Target, a co-chaperone DjlA N-terminal domain-containing protein from Candidatus Arthromitus: MFLSLFTDRERDLFYTLSLHLIESDGIITGEEKTMLEGFKLESGRKLERIHGTPNEIISELSLSSDKIKNCILLELIYVALSDNNYTENERSIISKVVSEFDICDSKFREIFDWVTNLKGMYSKILELVNVR

Starting binder, a 90-residue minibinder: MSKEKWRELRDFLIEQLEKEIKEIESRFPGSSDSNVKKILKKLKKLKKEVIKEFEKLKDKKSEKEMLDEVLEILDKIEESYEELLEILER

Computed backbone of the complex, before any changes:
Amino acid sequence: MFLSLFTDRERDLFYTLSLHLIESDGIITGEEKTMLEGFKLESGRKLERIHGTPNEIISELSLSSDKIKNCILLELIYVALSDNNYTENERSIISKVVSEFDICDSKFREIFDWVTNLKGMYSKILELVNVR
Amino acid sequence: MSKEKWRELRDFLIEQLEKEIKEIESRFPGSSDSNVKKILKKLKKLKKEVIKEFEKLKDKKSEKEMLDEVLEILDKIEESYEELLEILER
């Protein structure tokens, strides 16, 4: 969605954090693989996994502008909700992002509600395209 | 894809656009902020475009062409949210 707004470093950091979210559930789904390929296409460049813990990645991303941090949070929530399963591990990572980005609860809720609606739009399209 | 399924998707997109417009109007009631007005104008225009695309279904456009148009509509909805995030960034 918004990866074109990120610097190359921000894209790689976001990609790495997305992998941590996906790997926290143990099994990468087909939906998650499709989403990762979309990130690579949208970026127009090879995305690289950055060495570091989730906390180190989050701390570096927290130095970005407020606009970029809001967009990163939005994209990460989309990653976390991609398989209709918002796990405790994913919630823990998202909570650290919200805290480190200094995003207030009302803004987090707005972004979360928007992502839920967007996911519903894509799910509806897939349902209608998938003719049996 | 059946015409009924395309109409169902069209009605769903219209509903989502109306919901987004209503939420922005509720959050910024009576706002004269030019950026908010621009976003609302773009969403209302997009809603009218979605309605017109239903008329093209009557002309039996290909499934691929209609799917591409639907995906383009979603891209425009995402762009409107990006613009809203810029306003909220303040």

The site was a largely helical face of the target. It ran from Met1, Phe2, Lys67 and Asn70, past Trp114 and Asn117, to the nonpolar stretch of Met121, Ile125, Leu128 and Val129. The binder lay against it with its first and third helices. All structures and binding outcomes here were computed, and none was checked by experiment. Each design was made from the best so far, called the template, beginning with the starting binder.

The R27K/I77L design was predicted to bind less tightly than the template. Binder Arg27 had formed a salt bridge with target Glu110, and binder Ile77 had rested against target Met121. Both replacements were conservative, yet no reliable pose emerged to show which one mattered.

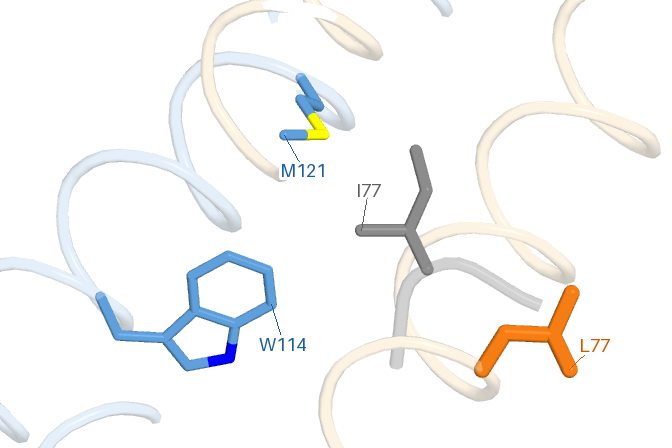
I77L laid onto the template's pose near target Trp114 and Met121, with the old side chain gray, the new one orange and target residues blue. Throughout, dashed lines are the polar contacts of just the one model drawn; the text follows the consensus of the predictions, so the two can differ.

Introducing M1F/Q16F brought a decline in predicted binding. The binder's N-terminal Met1 had touched target Leu128 and Val129, and its Gln16 had touched target Met121. Rigid rings may have fitted these spots less well than flexible chains, but the complex was too uncertain to tell.

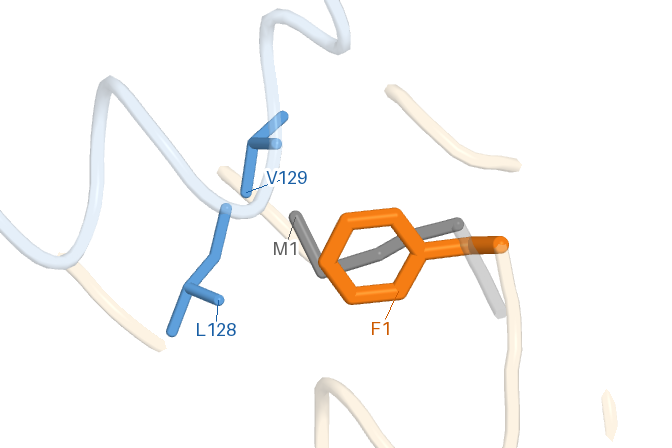
M1F with target Leu128 and Val129.

E20W/Y81H was evaluated next and was expected to bind more weakly. On the binder, Glu20 had only grazed target Trp114, whereas Tyr81 had packed against it. A smaller, more polar ring and a bulky addition nearby could each have disturbed that packing, though the design could not be placed with confidence.

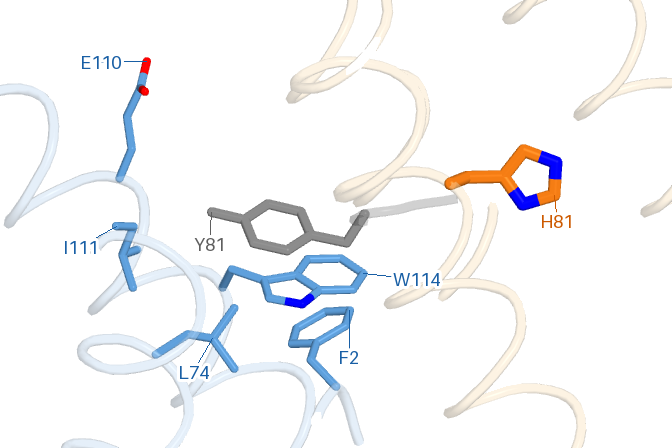
Y81H laid onto the template's pose near target Ile111 and Trp114.

With K5F/L71S, predicted binding went down. Binder Lys5 had leaned on target Leu128, while binder Leu71 had no lasting contact with the target. The binding mode became uncertain. Serine might have weakened the binder's own helix, but the contacts offered no clear explanation.

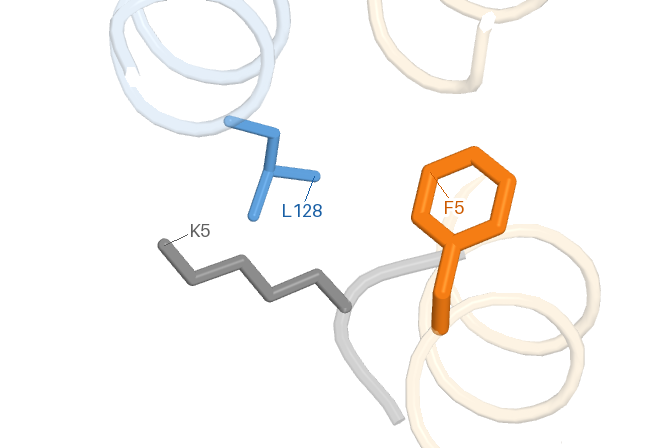
K5F laid onto the template's pose beside target Leu128.

Applied to the template, E20L/L74H disfavored binding in the model. Binder Leu74 had nestled among target Met121, Tyr122 and Ile125, a nonpolar setting likely to suit histidine poorly. No dependable pose was found, and the replacement of the binder's peripheral Glu20 may also have contributed.

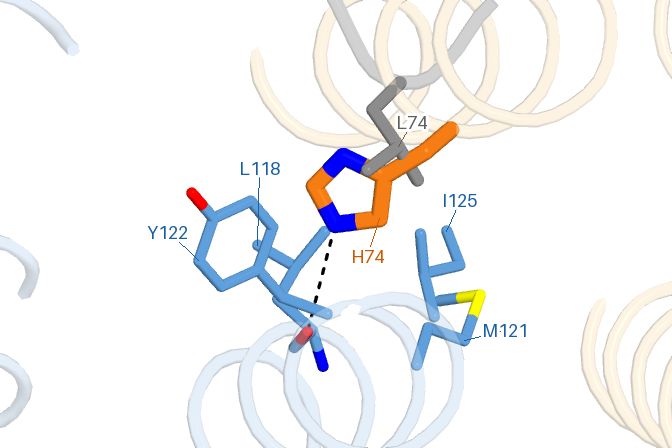
L74H with target Leu118, Met121, Tyr122 and Ile125.

The K19Q/L74A design was predicted to hold the target less tightly. Binder Lys19 had hydrogen-bonded to target Asn117, and alanine at binder position 74 was probably too short to fill leucine's place. The pose was again unresolved. Together, the two designs at position 74 hinted that it needed both bulk and nonpolar character.

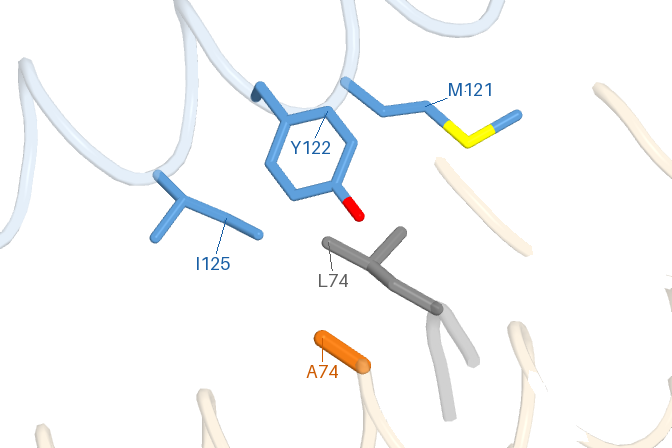
L74A laid onto the template's pose near target Met121, Tyr122 and Ile125.

Introducing L85F/E86L gave a large improvement in predicted binding. Binder Leu85, on the third helix, had touched target Asn70 and Ile111. Phenylalanine kept those contacts and also reached target Phe2, Cys71, Leu74 and Trp114, apparently filling a mostly hydrophobic pocket that leucine had left partly empty. Binder Glu86 had been salt-bridged to target Lys67, and leucine traded that for packing on target Phe2 and Leu5.

Elsewhere, binder Asp75 gained a hydrogen bond to target Tyr122, and binder Glu82 settled against target Met1 and Trp114. Burying more nonpolar surface probably outweighed the lost salt bridge, although the credit could not be divided between the replacements. This design became the template.

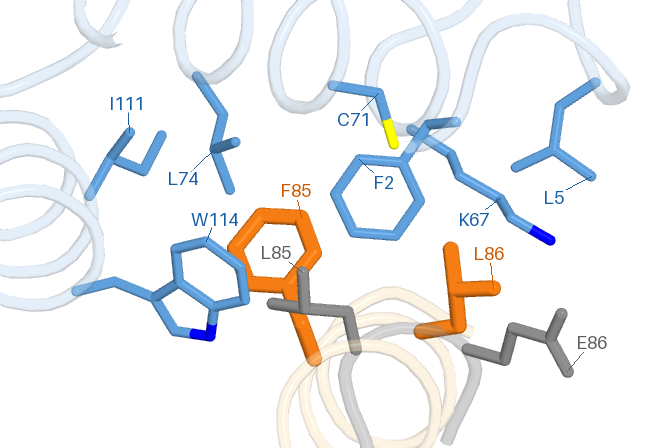
L85F/E86L, with the old binder laid onto the new pose, among target Phe2, Leu5, Lys67, Cys71, Leu74, Ile111 and Trp114.

On evaluation, L74N/F85Y was expected to bind far more weakly than the new template. Asparagine put a polar amide where binder Leu74 had met target Met121, Tyr122 and Ile125, and tyrosine added a hydroxyl to the ring that had occupied the pocket. Either polar group could have been costly to bury, but there was no trustworthy pose to inspect.

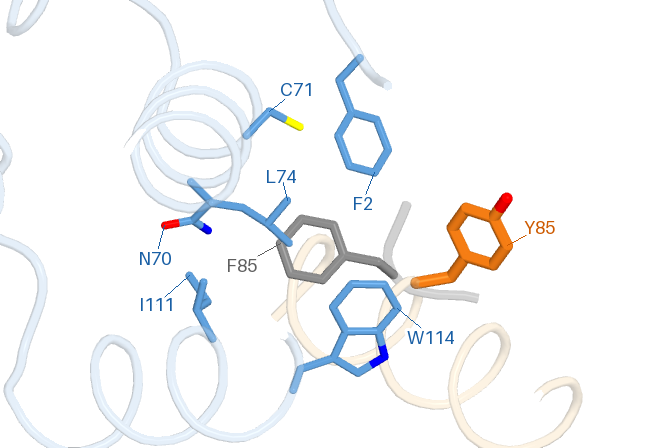
F85Y with target Phe2, Asn70, Cys71, Leu74, Ile111 and Trp114.

With V70I/I77G, modelled binding fell sharply. Binder Val70 had contacted target Ile125, and isoleucine added only a methylene there. Glycine removed the side chain that had met target Met121 and tends to destabilize helices, making it the likelier cause, though the complex remained ill defined.

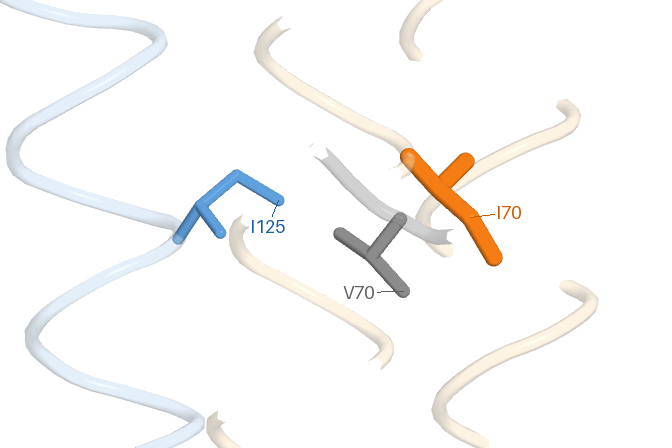
V70I laid onto the template's pose beside target Ile125.

M1R/F85M strongly disfavored predicted binding. Arginine placed a charged side chain where binder Met1 had touched target Val129, and methionine lacked the broad, flat surface of binder Phe85. No convincing pose formed. The result was consistent with a pocket that preferred phenylalanine, without isolating that effect.

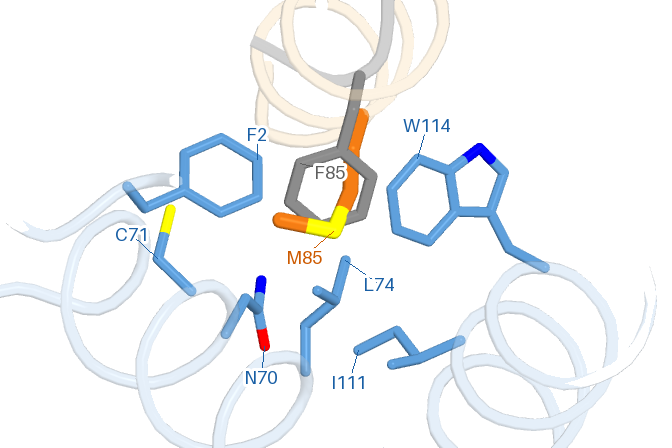
F85M with target Phe2, Asn70, Cys71, Leu74, Ile111 and Trp114.

The Q16N/E89Q design was predicted to bind more tightly than the template. Near the binder's C-terminus, Glu89 had hydrogen-bonded to target Asn70 and paired with target Lys107, but it also sat close to the like charge of target Glu110. Neutral glutamine, which both donates and accepts hydrogen bonds, bonded to all of them. Relief of the repulsion plausibly repaid the lost salt bridge.

On the first helix, Asn16 kept Gln16's contact with target Met121 and added a hydrogen bond to target Asn117, which binder Lys19 let go. Binder Glu8 also regained a salt bridge with target Lys124. Either replacement could have driven the gain, and both were carried forward into the template.

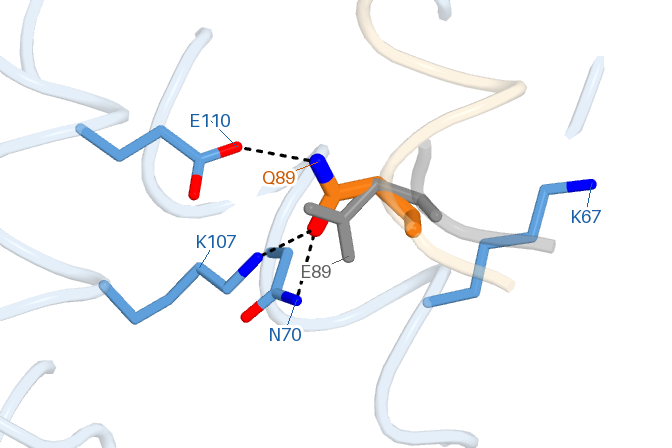
E89Q with target Lys67, Asn70, Lys107 and Glu110.

Introducing E20F/Y81F caused a steep decline in predicted binding. Binder Glu20 had barely reached target Asn117, and Phe20 found no steady partner. Binder Tyr81 had packed on target Trp114 and Met121, with a backbone hydrogen bond to Trp114. Phe81 kept the packing and added target Leu118, but the bond disappeared. These modest shifts did not readily explain so large a drop.

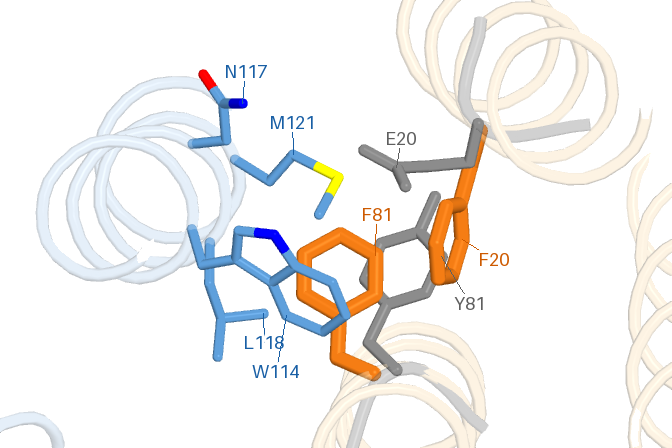
E20F/Y81F with target Trp114, Asn117, Leu118 and Met121.

E23A/E82P was evaluated and was expected to bind much more weakly. Binder Glu23 had made no persistent target contact, whereas binder Glu82 had lain against target Met1, Phe2 and Trp114. The pose became unreliable, perhaps because proline, lacking a backbone NH, distorted the helix that carried binder Tyr81 and Phe85.

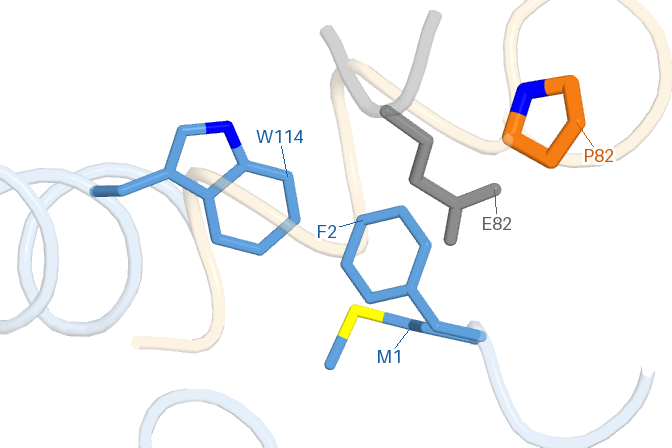
E82P laid onto the template's pose near target Met1, Phe2 and Trp114.

With F12V/I77L, predicted binding dropped a long way. Binder Phe12 had spanned target Met121 and Lys124, and valine probably could not cover the same surface. Leucine changed the shape of binder position 77, another Met121 contact. As with the earlier design containing I77L, no firm pose emerged, but that replacement was never tested alone.

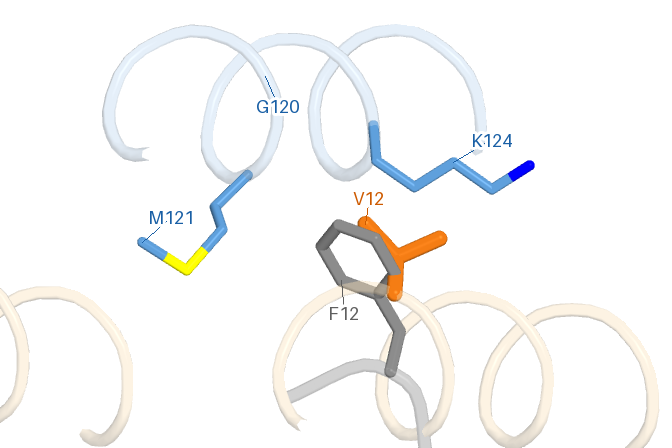
F12V with target Gly120, Met121 and Lys124.

Applied to the template, I73A/Y81F heavily disfavored modelled binding. Neither isoleucine nor alanine at binder position 73 steadily touched the target, and Phe81 again added target Leu118 while losing the backbone bond to Trp114. The pose shifted, separating binder Glu82 from target Trp114 and binder Gln89 from target Lys107. Ile73 may have been supporting the binder's own fold.

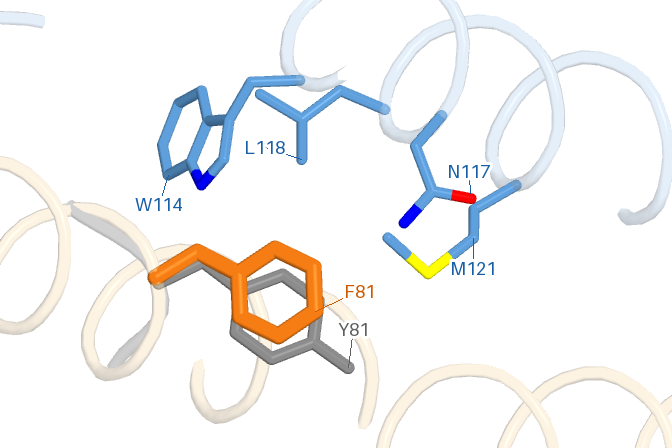
Y81F with target Trp114, Asn117, Leu118 and Met121.

The Y81F/E82P design was predicted to bind far less tightly. It altered neighboring binder residues that had both rested on target Trp114, and its placement was uncertain. Helix distortion by proline was again plausible, although Phe81 had also accompanied large losses without it.

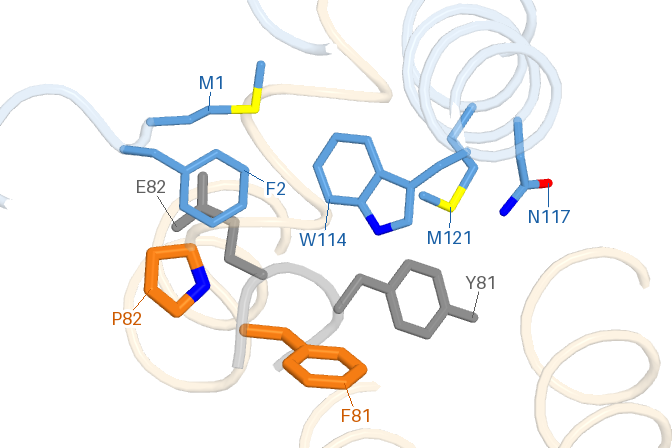
Y81F/E82P laid onto the template's pose near target Met1, Phe2, Trp114, Asn117 and Met121.

Introducing L13W/I77T led to a decline in computed binding. Binder Leu13 and Ile77 had both touched target Met121. Their replacements still did, and Trp13 also reached target Ile125. However, the binder's Glu8 lost its salt bridge to target Lys124, and its Asp75 lost the hydrogen bond to target Tyr122. The larger ring may have nudged the helices, or threonine may have suited the nonpolar surface less well.

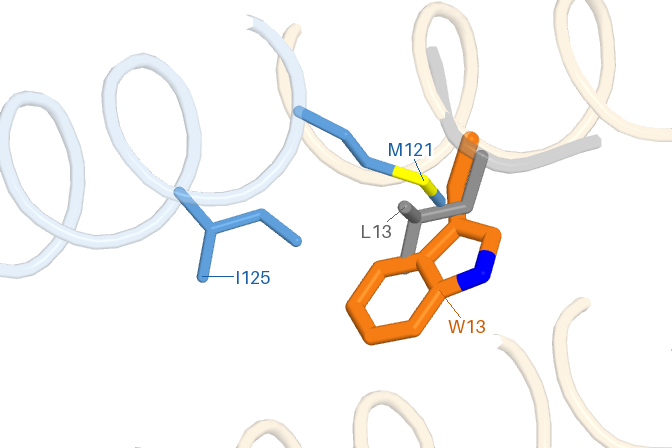
L13W with target Met121 and Ile125.

M1L/D75E was evaluated and was expected to bind about as strongly as the template. Binder Leu1 kept methionine's contact with target Leu128 but not Val129, and binder Glu75 only brushed target Tyr122, to which aspartate had hydrogen-bonded. Those lost contacts therefore seemed dispensable. The template was retained.

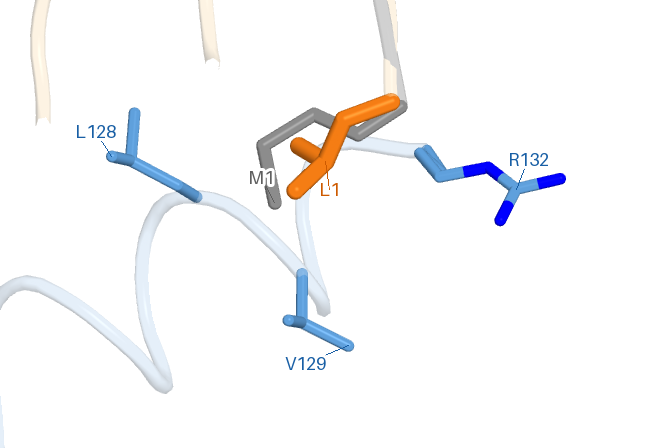
M1L with target Leu128, Val129 and Arg132.

With L13F/Y81H, predicted binding went down steeply. Binder Phe13 touched target Ile125 in place of Met121. Binder His81 preserved tyrosine's packing and its backbone bond to target Trp114, so loss of that bond could not be a general explanation at this position. Binder Asn16 came away from target Asn117 and Met121, and binder Val70 from target Ile125, suggesting that the helices sat less snugly.

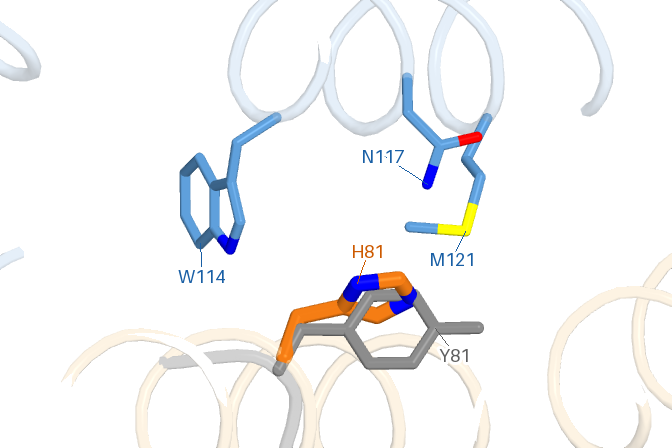
Y81H with target Trp114, Asn117 and Met121.

The best design overall carried Q16N/L85F/E86L/E89Q. It had a confidently modelled interface and was predicted to bind far better than the starting binder.

Final binder: MSKEKWRELRDFLIENLEKEIKEIESRFPGSSDSNVKKILKKLKKLKKEVIKEFEKLKDKKSEKEMLDEVLEILDKIEESYEELFLILQR

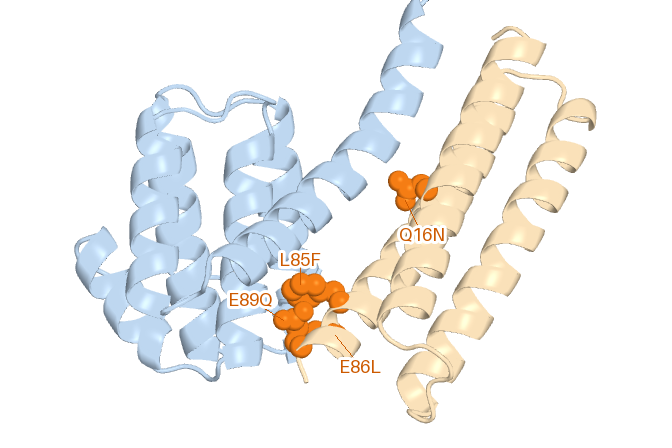
The whole final complex, with the target pale blue, the binder pale orange and the side chains that differ from the start as orange spheres.

Since replacements always came in pairs, preferences at single positions remained inferences. The predictions favored phenylalanine at binder position 85, in the pocket lined by target Phe2, Cys71, Leu74, Ile111 and Trp114, together with leucine at 86 against target Phe2 and Leu5. They favored keeping tyrosine at binder 81 over target Trp114, and keeping the binder's nonpolar Phe12, Leu13, Val70, Leu74 and Ile77 around target Met121 and Ile125. At the polar spots they favored neutral amides: asparagine at binder 16 for target Asn117, and glutamine at binder 89 between target Asn70, Lys107 and Glu110. Binder positions 1 and 75 tolerated conservative replacements.

The predictions disfavored designs with small or polar residues at binder 74, glycine or proline in the third helix, aromatic rings at 13, or any tested substitute for Tyr81 or Phe85. Designs that trimmed nonpolar residues away from the interface, such as binder Leu71 and Ile73, also fared worse.